The target is a STAS domain-containing protein from Heliobacteriaceae.

Target sequence: MRFEKEGDRLILLIDTDLTANRVKEIVDEAKRRVAQQGEYDKLVIDLTRVQYIDSTGISFIIGLYKSTCGNGKNFRLTGLNEDLLGLFRLMKLDKIFDMSAAG

Starting nanobody, numbered sequentially along the chain: QVQLVESGGGLVQAGGSLRLSCAASRRDDSILVAAWFRQAPGKEREFVAKILIAFNSTTYGDSVKGRFTISRDNAEYLVYLQMDSLKPEDTAVYYCAAMRGYGRSDEVGGYQYWGQGTQVTVSS

Here is the predicted structure of the unmutated complex.
């Protein structure tokens, strides 16, 4: 997991699949970084390297969304492959998140 | 550990139908996707159909689309495969598979649970 700043955007780069074990490793740091007031206006989560996600991974993304929106910040997902894009549409998360496909 | 067991395979004439069933040894709410794969002699295991359990959302391999139907019954079996208009090219061992996440669901490597397979033979 890596963070990059681009102007007023905070970019969270997820480097592997979002499973319960991976989320356990990263959730505390991700929550702390996303909660920093005045550091950014928009969180972008880049899922380009993510091909597999379980229920814990989905809850992790929703948790970051709630934190960013609770602080009045914008939220975007990028890099969704076809399977994950289809899944998020089935969950109606495309109605809530600004999101785009890989490539 | 959940164990998967396929049934309903057999010999059928071209143009005929078979219904495959996949039993799970116990209910496992962590299973999110169920699927069928098949393997013909000397070939790689190939995706046939999948169902996203929470959404009842189905997807089919191109070679079986319009002829095969994947479905679920919440009571007894994890998943079924109705195979209609069978062709000799459908001759294979059919495997039930299940996974505890989403993504890579058209690939063998995405699935954690596999049955032992059931033989389907379609004669001309």
């Amino acid at each position: 997991m890596r963070f990059e700043k681009e102007g007023d955007r905070l970019i969270l780069l997820i480097d592997t699949d979002l499973t319960a074990n991976r989320v356990k490793e990263i959730v505390d740091e991700a929550k702390r970084r996303v909660a920093q007031q005045g550091e950014y206006d928009k969180l972008v989560i880049d899922l380009t390297r993510v091909q597999y996600i379980d229920s814990t991974g989905i809850s992790f993304i929703i948790g970051l969304y709630k934190s960013t929106c609770g602080n009045g910040k914008n939220f975007r997902l990028t890099g969704l492959n076809e399977d994950l894009l289809g899944l998020f549409r089935l969950m109606k998360l495309d109605k809530i998140f600004d999101m785009s496909a890989a490539g | 550990q959940v164990q998967l067991v396929e049934s309903g395979g057999g010999l059928v004439q071209a143009g005929g139908s078979l219904r495959l069933s996949c039993a799970a040894s116990r209910r496992d709410d962590s299973i999110l996707v169920a699927a069928w794969f098949r393997q013909a002699p000397g070939k790689e295991r190939e995706f046939v159909a999948k169902i996203l359990i929470a959404f009842n959302s189905t997807t089919y391999g191109d070679s079986v689309k319009g002829r095969f139907t994947i479905s679920r019954d919440n009571a007894e079996y994890l998943v079924y495969l109705q195979m209609d208009s069978l062709k000799p090219e459908d001759t294979a061992v059919y495997y039930c598979a299940a996974m505890r996440g989403y993504g890579r669901s058209d690939e063998v490597g995405g699935y954690q649970y596999w049955g032992q397979g059931t033989q389907v033979t379609v004669s001309s």

All structures and binding outcomes here are computed predictions, not measurements.

The first mutant has glycine in place of Ser105, a residue of the binder's CDR3 loop that only grazes the target's Asp83. Under this substitution, the interface is predicted to become stronger. Gly105 sits just as lightly against Asp83, so the contacts do not explain the gain, though extra backbone freedom may help the loop settle. This mutant becomes the working design.

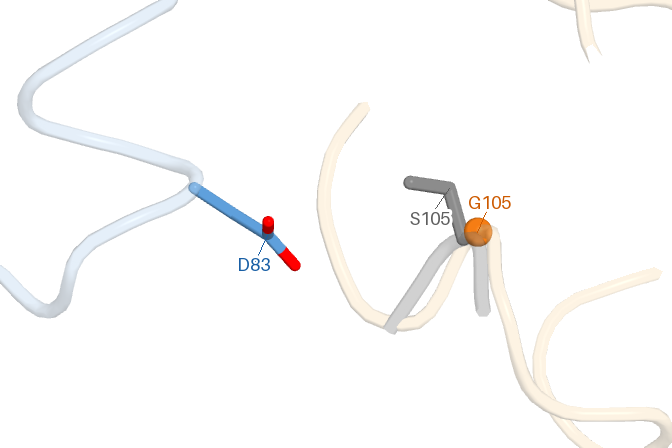
Glycine in place of Ser105 near Asp83, with the old side chain gray, the new residue orange and the target's residues blue. Throughout, dashed lines are the polar contacts of just the one model drawn; the text follows the consensus of the predictions, so the two can differ.

The next mutant puts methionine in place of Gly101 in CDR3, whose backbone hydrogen bonds to the target's Tyr52. Against the working design, it is predicted to be a far better binder. Met101 packs against the target's Thr19 and Tyr52. The backbones of binder Arg104 and Gly110 gain hydrogen bonds to Tyr52, while Arg104 loses a salt bridge to target Asp17. A flexible, nonpolar side chain probably covers loop surface that glycine leaves bare. Met101 is carried forward.

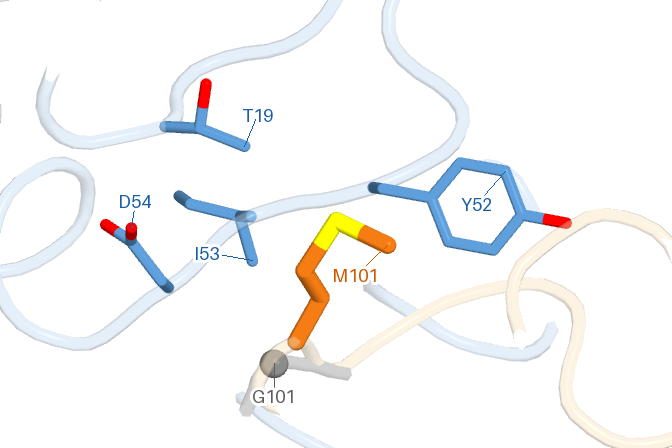
Methionine in place of Gly101, with the target's Thr19, Tyr52, Ile53 and Asp54.

Methionine in place of Tyr102 comes with asparagine in place of Gly103. In CDR3, Tyr102 pairs its backbone with that of target Ile53 and packs against Ile58 and Leu87, while Gly103 brushes Gln51, Tyr52, Asp83 and Leu84. The pair yields a binder expected to grip much less firmly than the working design. No reliable complex emerges. Losing the ring or crowding the glycine's space could each be responsible, and neither substitution is kept.

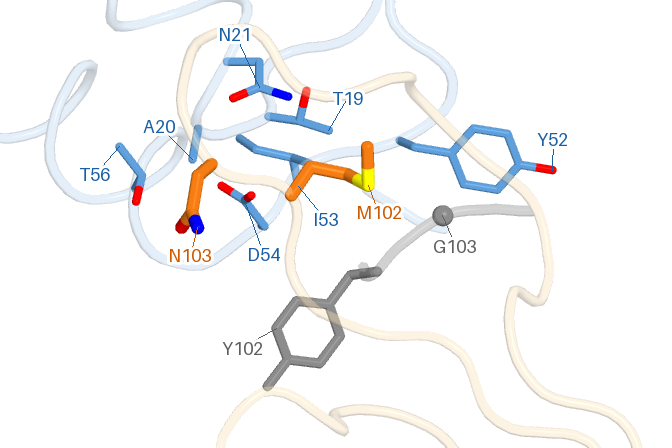
Methionine and asparagine in place of Tyr102 and Gly103, overlaid on the earlier pose near target Tyr52, Ile53 and Asp54.

Serine goes in place of Asp106, a CDR3 residue whose negative charge lies close to that of the target's Asp83. Should this substitution be adopted, the target is predicted to be held far more weakly. The binder finds no dependable placement. Removing a repulsion would ordinarily help, so the contacts offer no explanation; the shape of the loop may be affected. The working design stays as it is.

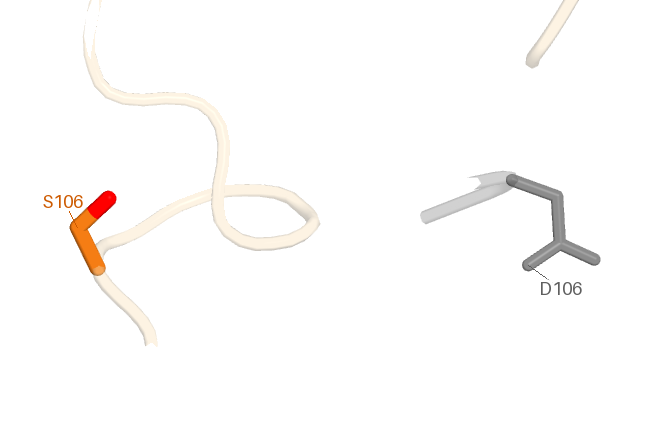
Serine in place of Asp106, overlaid on the earlier pose, with no target residue near enough to draw.

Leucine takes the place of Gly109, which makes only glancing contact with target Tyr52 from CDR3. With the working design as the baseline, this sharply lowers predicted affinity. The docking becomes uncertain, perhaps because the loop needs a backbone bend that glycine permits or has no room for a branched side chain. Gly109 stays.

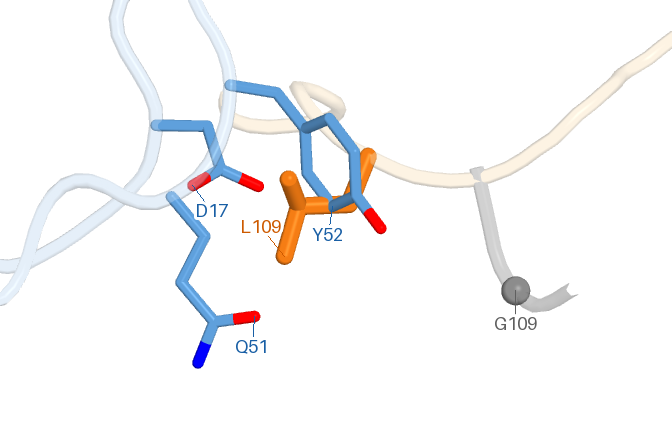
Leucine in place of Gly109, overlaid on the earlier pose beside target Asp17, Gln51 and Tyr52.

Another mutant has arginine in place of Tyr102, the residue that bonds to the backbone of target Ile53 and leans on Ile58 and Leu87. Under this substitution, the modelled interface becomes much weaker, and no trustworthy arrangement is found. Arginine can make the same backbone bond in principle, but its charged tip is probably a poor match for those nonpolar helix residues. It is dropped.

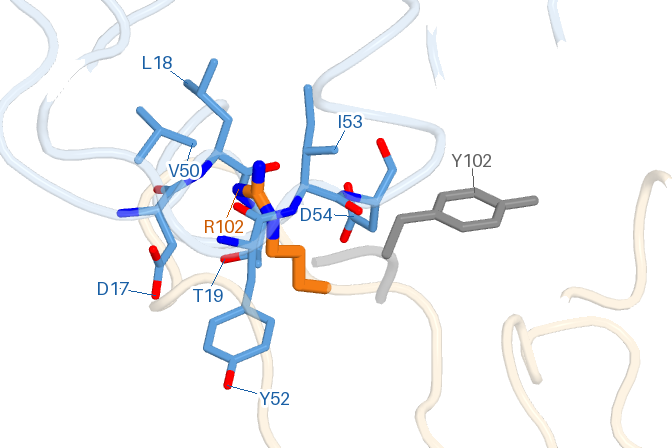
Arginine in place of Tyr102, overlaid on the earlier pose near target Thr19, Tyr52 and Ile53.

Tryptophan in place of Tyr102 is combined with methionine in place of Arg104. Tyr102 contacts target Ile53, Ile58 and Leu87. Arg104, also in CDR3, packs against Gln51 and Tyr52, and its backbone hydrogen bonds to the backbone of Gln51 and to Tyr52. Against the working design, the pair is predicted to leave a far poorer binder, with no settled position on the target. The larger ring may not fit, or the arginine may be missed; the effects cannot be separated. Both are discarded.

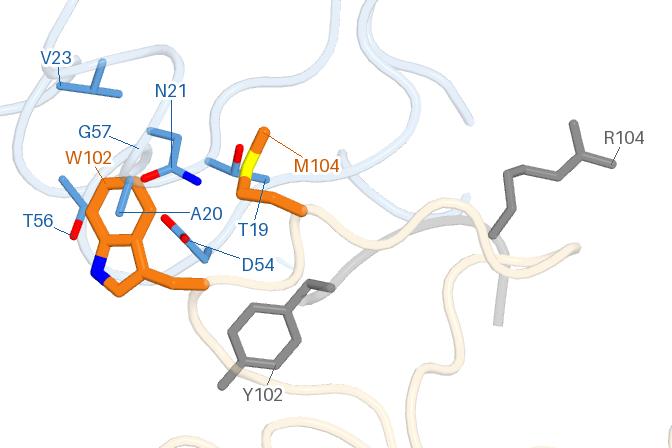
Tryptophan and methionine in place of Tyr102 and Arg104, overlaid on the earlier pose near target Thr19, Asp54 and Thr56.

Lysine in place of Tyr102 and asparagine in place of Arg104 alter the same residues, which together lie along target Gln51 to Ile53. The resulting binder is expected to grip far less firmly than the working design. Its placement is unresolved. Lysine would bring charge to a nonpolar patch and asparagine would offer less packing surface than arginine, so either could do the damage. Neither is retained.

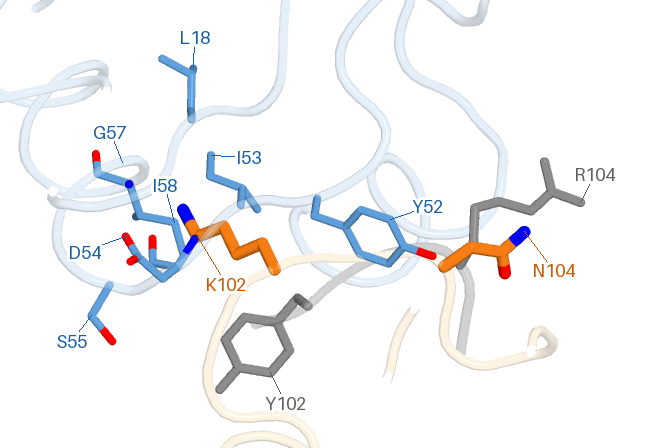
Lysine and asparagine in place of Tyr102 and Arg104, overlaid on the earlier pose near target Tyr52, Ile53 and Ile58.

Valine goes in place of Met99, a CDR3 residue resting against the target's Tyr52. Should it be adopted, the target is expected to be held much more weakly. No credible complex forms in the prediction. Valine is nonpolar too, but it is short and branches near the backbone, so it may not reach the ring as methionine does. Met99 remains.

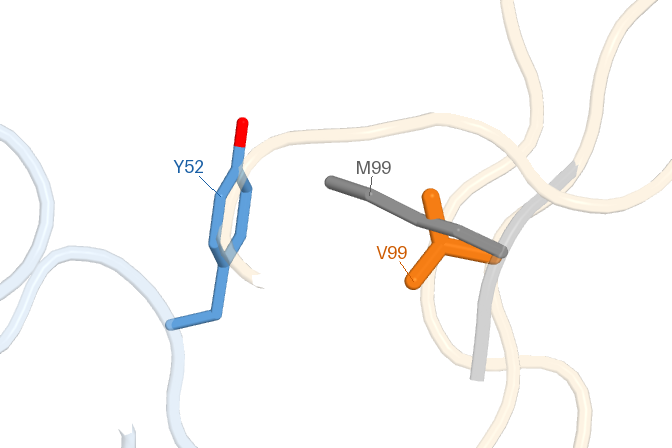
Valine in place of Met99, overlaid on the earlier pose beside target Tyr52.

Isoleucine stands in place of Arg104, which both packs against and hydrogen bonds to target Gln51 and Tyr52. Relative to the working design, this greatly lowers computed affinity, and the binding position becomes uncertain. Although arginine's hydrogen bonds here come from its backbone, the side chain evidently matters. Its length and polar tip may suit this loop surface better than a compact hydrophobic group. Arg104 is kept.

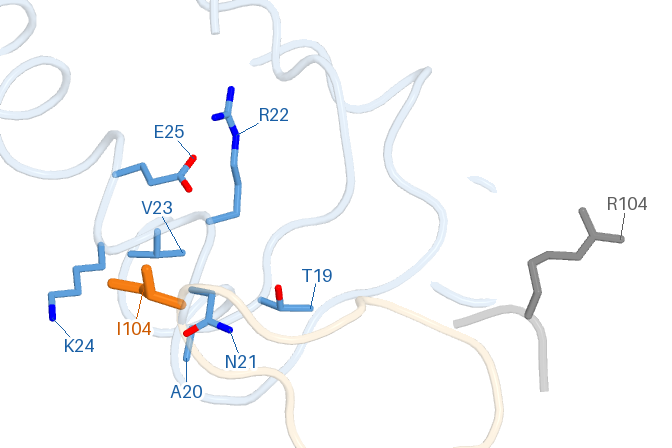
Isoleucine in place of Arg104, overlaid on the earlier pose near target Thr19, Ala20 and Asn21.

Valine in place of Ser57 accompanies isoleucine in place of Tyr102. Ser57, in CDR2, lightly touches target Leu90, while Tyr102 meets Ile53, Ile58 and Leu87. Under these substitutions, the interface is predicted to become far weaker. There is no reliable structure to inspect. Loss of the tyrosine is a plausible cause, but valine's own effect is unknown, and both are set aside.

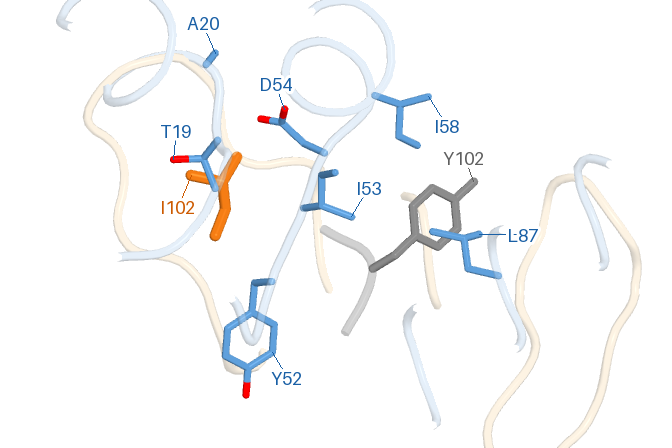
Isoleucine in place of Tyr102, overlaid on the earlier pose near target Ile53, Ile58 and Leu87.

Alanine takes the place of Gly110, a CDR3 residue whose backbone hydrogen bonds to target Tyr52. Against the working design, the binder is predicted to be about unchanged. Ala110 packs against Tyr52 instead, and binder Glu107 gains a hydrogen bond to that tyrosine. Binder Phe55 loses its packing on Leu87, Arg104 loses its packing on Gln51, and Asp106 no longer crowds the charge of Asp83. Gains and losses appear to cancel, and the working design keeps glycine.

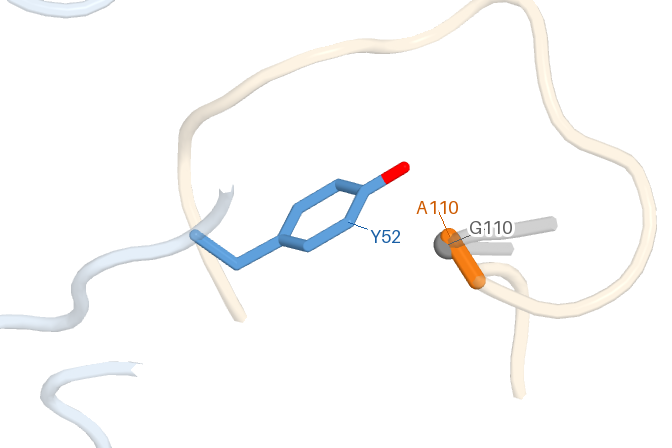
Alanine in place of Gly110, beside the target's Tyr52.

Arginine in place of Gly103 is paired with lysine in place of Arg104. The glycine skims target Gln51, Tyr52, Asp83 and Leu84, and Arg104 lies against Gln51 and Tyr52. This yields a binder computed to grip much less firmly than the working design, without a well-defined docking. Lysine preserves the charge at 104, so either charge alone is insufficient there or the bulk at 103 is disruptive. The pair is dropped.

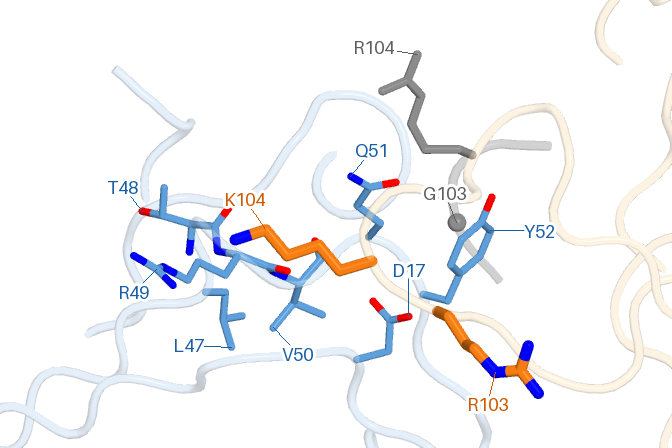
Arginine and lysine in place of Gly103 and Arg104, overlaid on the earlier pose near target Asp17, Gln51 and Tyr52.

Proline goes in place of Gly110 and its backbone link to target Tyr52. Should it be adopted, the predicted hold on the target is far weaker. The binder shifts, and Pro110 lands against target Leu90. Binder Met99 leaves Tyr52, and Arg104 loses both its backbone bond and its packing with Gln51. Since alanine is tolerated, the likely trouble is proline's rigid ring and missing amide hydrogen. Gly110 stays.

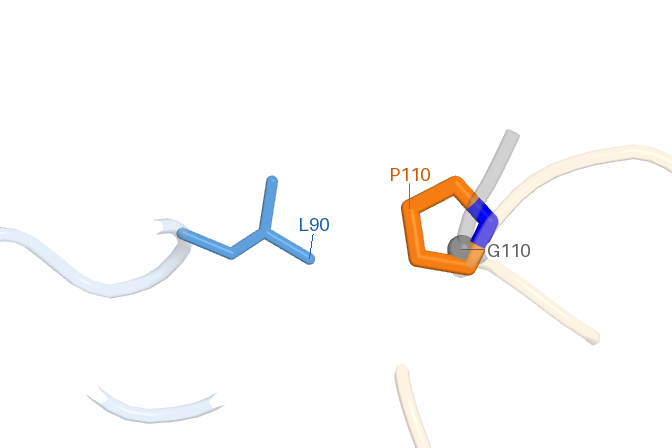
Proline in place of Gly110 near target Leu90, with the old binder overlaid on the new pose.

Leucine in place of Tyr102 changes the side chain facing target Ile58 and Leu87, beside the backbone bond to Ile53. With the working design as the baseline, it steeply lowers predicted affinity. The complex is poorly defined. With arginine also faring badly here on its own, the site seems to need tyrosine's flat ring or reach, beyond mere hydrophobicity. Tyr102 is retained.

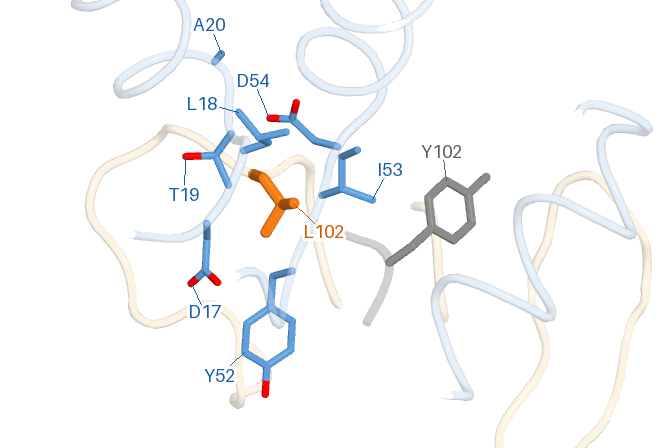
Leucine in place of Tyr102, overlaid on the earlier pose near target Thr19, Tyr52 and Ile53.

Leucine is next placed at Arg104, the binder's partner for target Gln51 and Tyr52. Under this substitution, the computed interface becomes much weaker, with no convincing placement. The result matches isoleucine's, suggesting that the position of the branch matters less than losing arginine's length or charged end. The working design is unaltered.

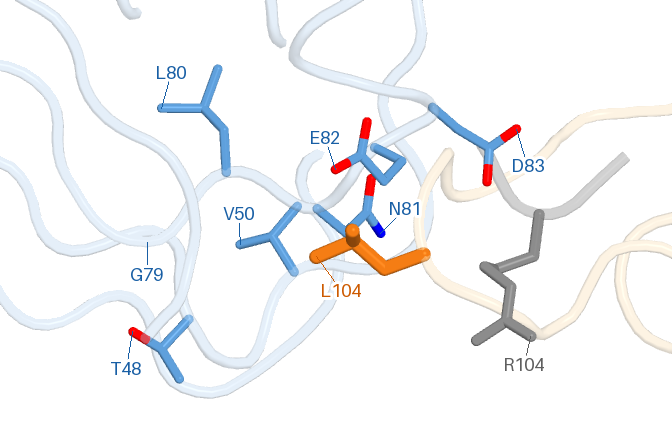
Leucine in place of Arg104, overlaid on the earlier pose near target Val50, Asn81 and Asp83.

Isoleucine in place of Leu32 comes with arginine in place of Gly103. Leu32, in CDR1, has no lasting target contact, while Gly103 brushes Gln51, Tyr52, Asp83 and Leu84. Against the working design, the mutant is predicted to be a far poorer binder, and its position is unresolved. Every mutant that enlarges 103 so far fares badly, which suggests tight space, but each carries another substitution. Neither change is kept.

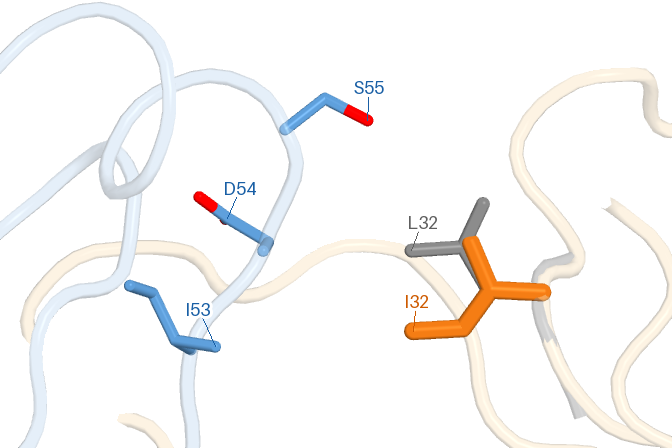
Isoleucine in place of Leu32, overlaid on the earlier pose near target Ile53, Asp54 and Ser55.

Serine in place of Gly105 is combined with serine in place of Asp106. Gly105 grazes target Asp83, and Asp106 holds a like charge close to it. The pair yields a binder predicted to grip more firmly than the working design. Ser105, the starting residue, still only grazes Asp83, and Ser106 makes no steady target contact. Relief of repulsion may contribute, but cannot be the whole story, since Ser106 fares very badly next to Gly105. The two positions appear coupled, perhaps through loop shape. Both serines enter the working design.

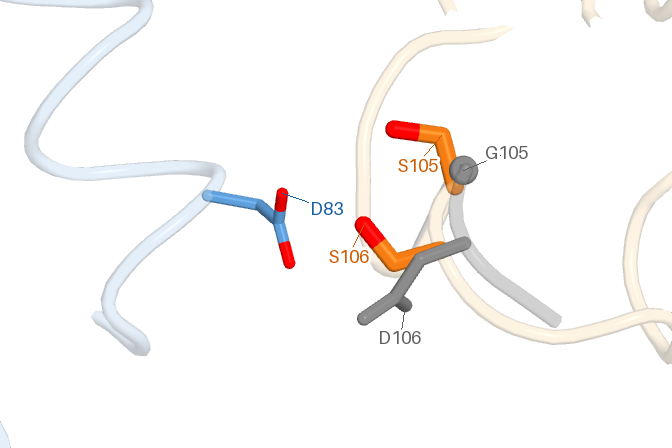
Serines in place of Gly105 and Asp106, near the target's Asp83.

Isoleucine in place of Leu52 joins phenylalanine in place of Gly110. The binder's Leu52, in CDR2, lightly contacts target Leu87 and Leu90, and the Gly110 backbone bonds to target Tyr52. Should the pair be adopted, the target is expected to be held far more weakly. No dependable complex results. A large ring may crowd a spot that accepts alanine, though the isoleucine could also contribute. Both are discarded.

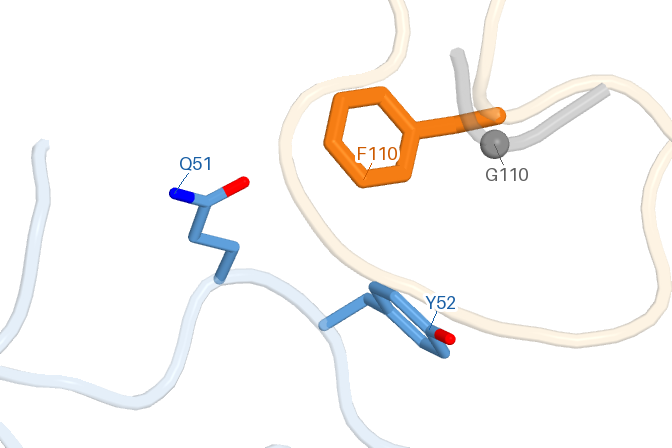
Phenylalanine in place of Gly110, overlaid on the earlier pose beside target Gln51 and Tyr52.

The best design overall is the mutant with serines at 105 and 106. It differs from the start only by methionine in place of Gly101 and serine in place of Asp106, and it is predicted to bind far better, with a confidently modelled interface.

Final sequence: QVQLVESGGGLVQAGGSLRLSCAASRRDDSILVAAWFRQAPGKEREFVAKILIAFNSTTYGDSVKGRFTISRDNAEYLVYLQMDSLKPEDTAVYYCAAMRMYGRSSEVGGYQYWGQGTQVTVSS

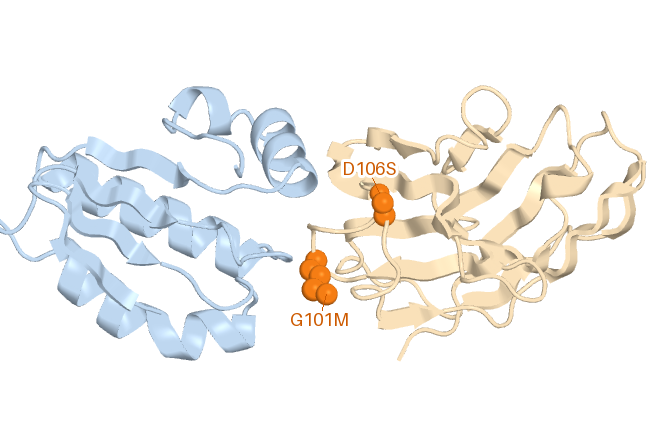
The final complex, with the target pale blue, the binder pale orange and the side chains that differ from the start as orange spheres.

On this target, the predictions favor a CDR3 that lies along the loop from Gln51 to Ile53 and surrounds Tyr52. They favor long, flexible nonpolar side chains at binder positions 99 and 101, both against Tyr52, with 101 also reaching Thr19. They favor tyrosine at 102, paired with the Ile53 backbone and packed on Leu87, and arginine at 104, lying against Gln51 and Tyr52. On the target's helices, binder Phe55 covers Leu87, Leu90 and Met91, Ser57 rests on Leu90, and Lys50 forms a salt bridge with Asp83, although none of these is tested alone.

The predictions also favor glycine at 109, glycine or alanine at 110 and, less certainly, glycine at 103. They weigh against valine at 99, leucine or arginine at 102, branched hydrophobic residues at 104 or 109, and proline at 110. Removing the negative charge at 106, near the target's Asp83, is favored with serine at 105 but not with glycine, so those neighbors are best chosen together.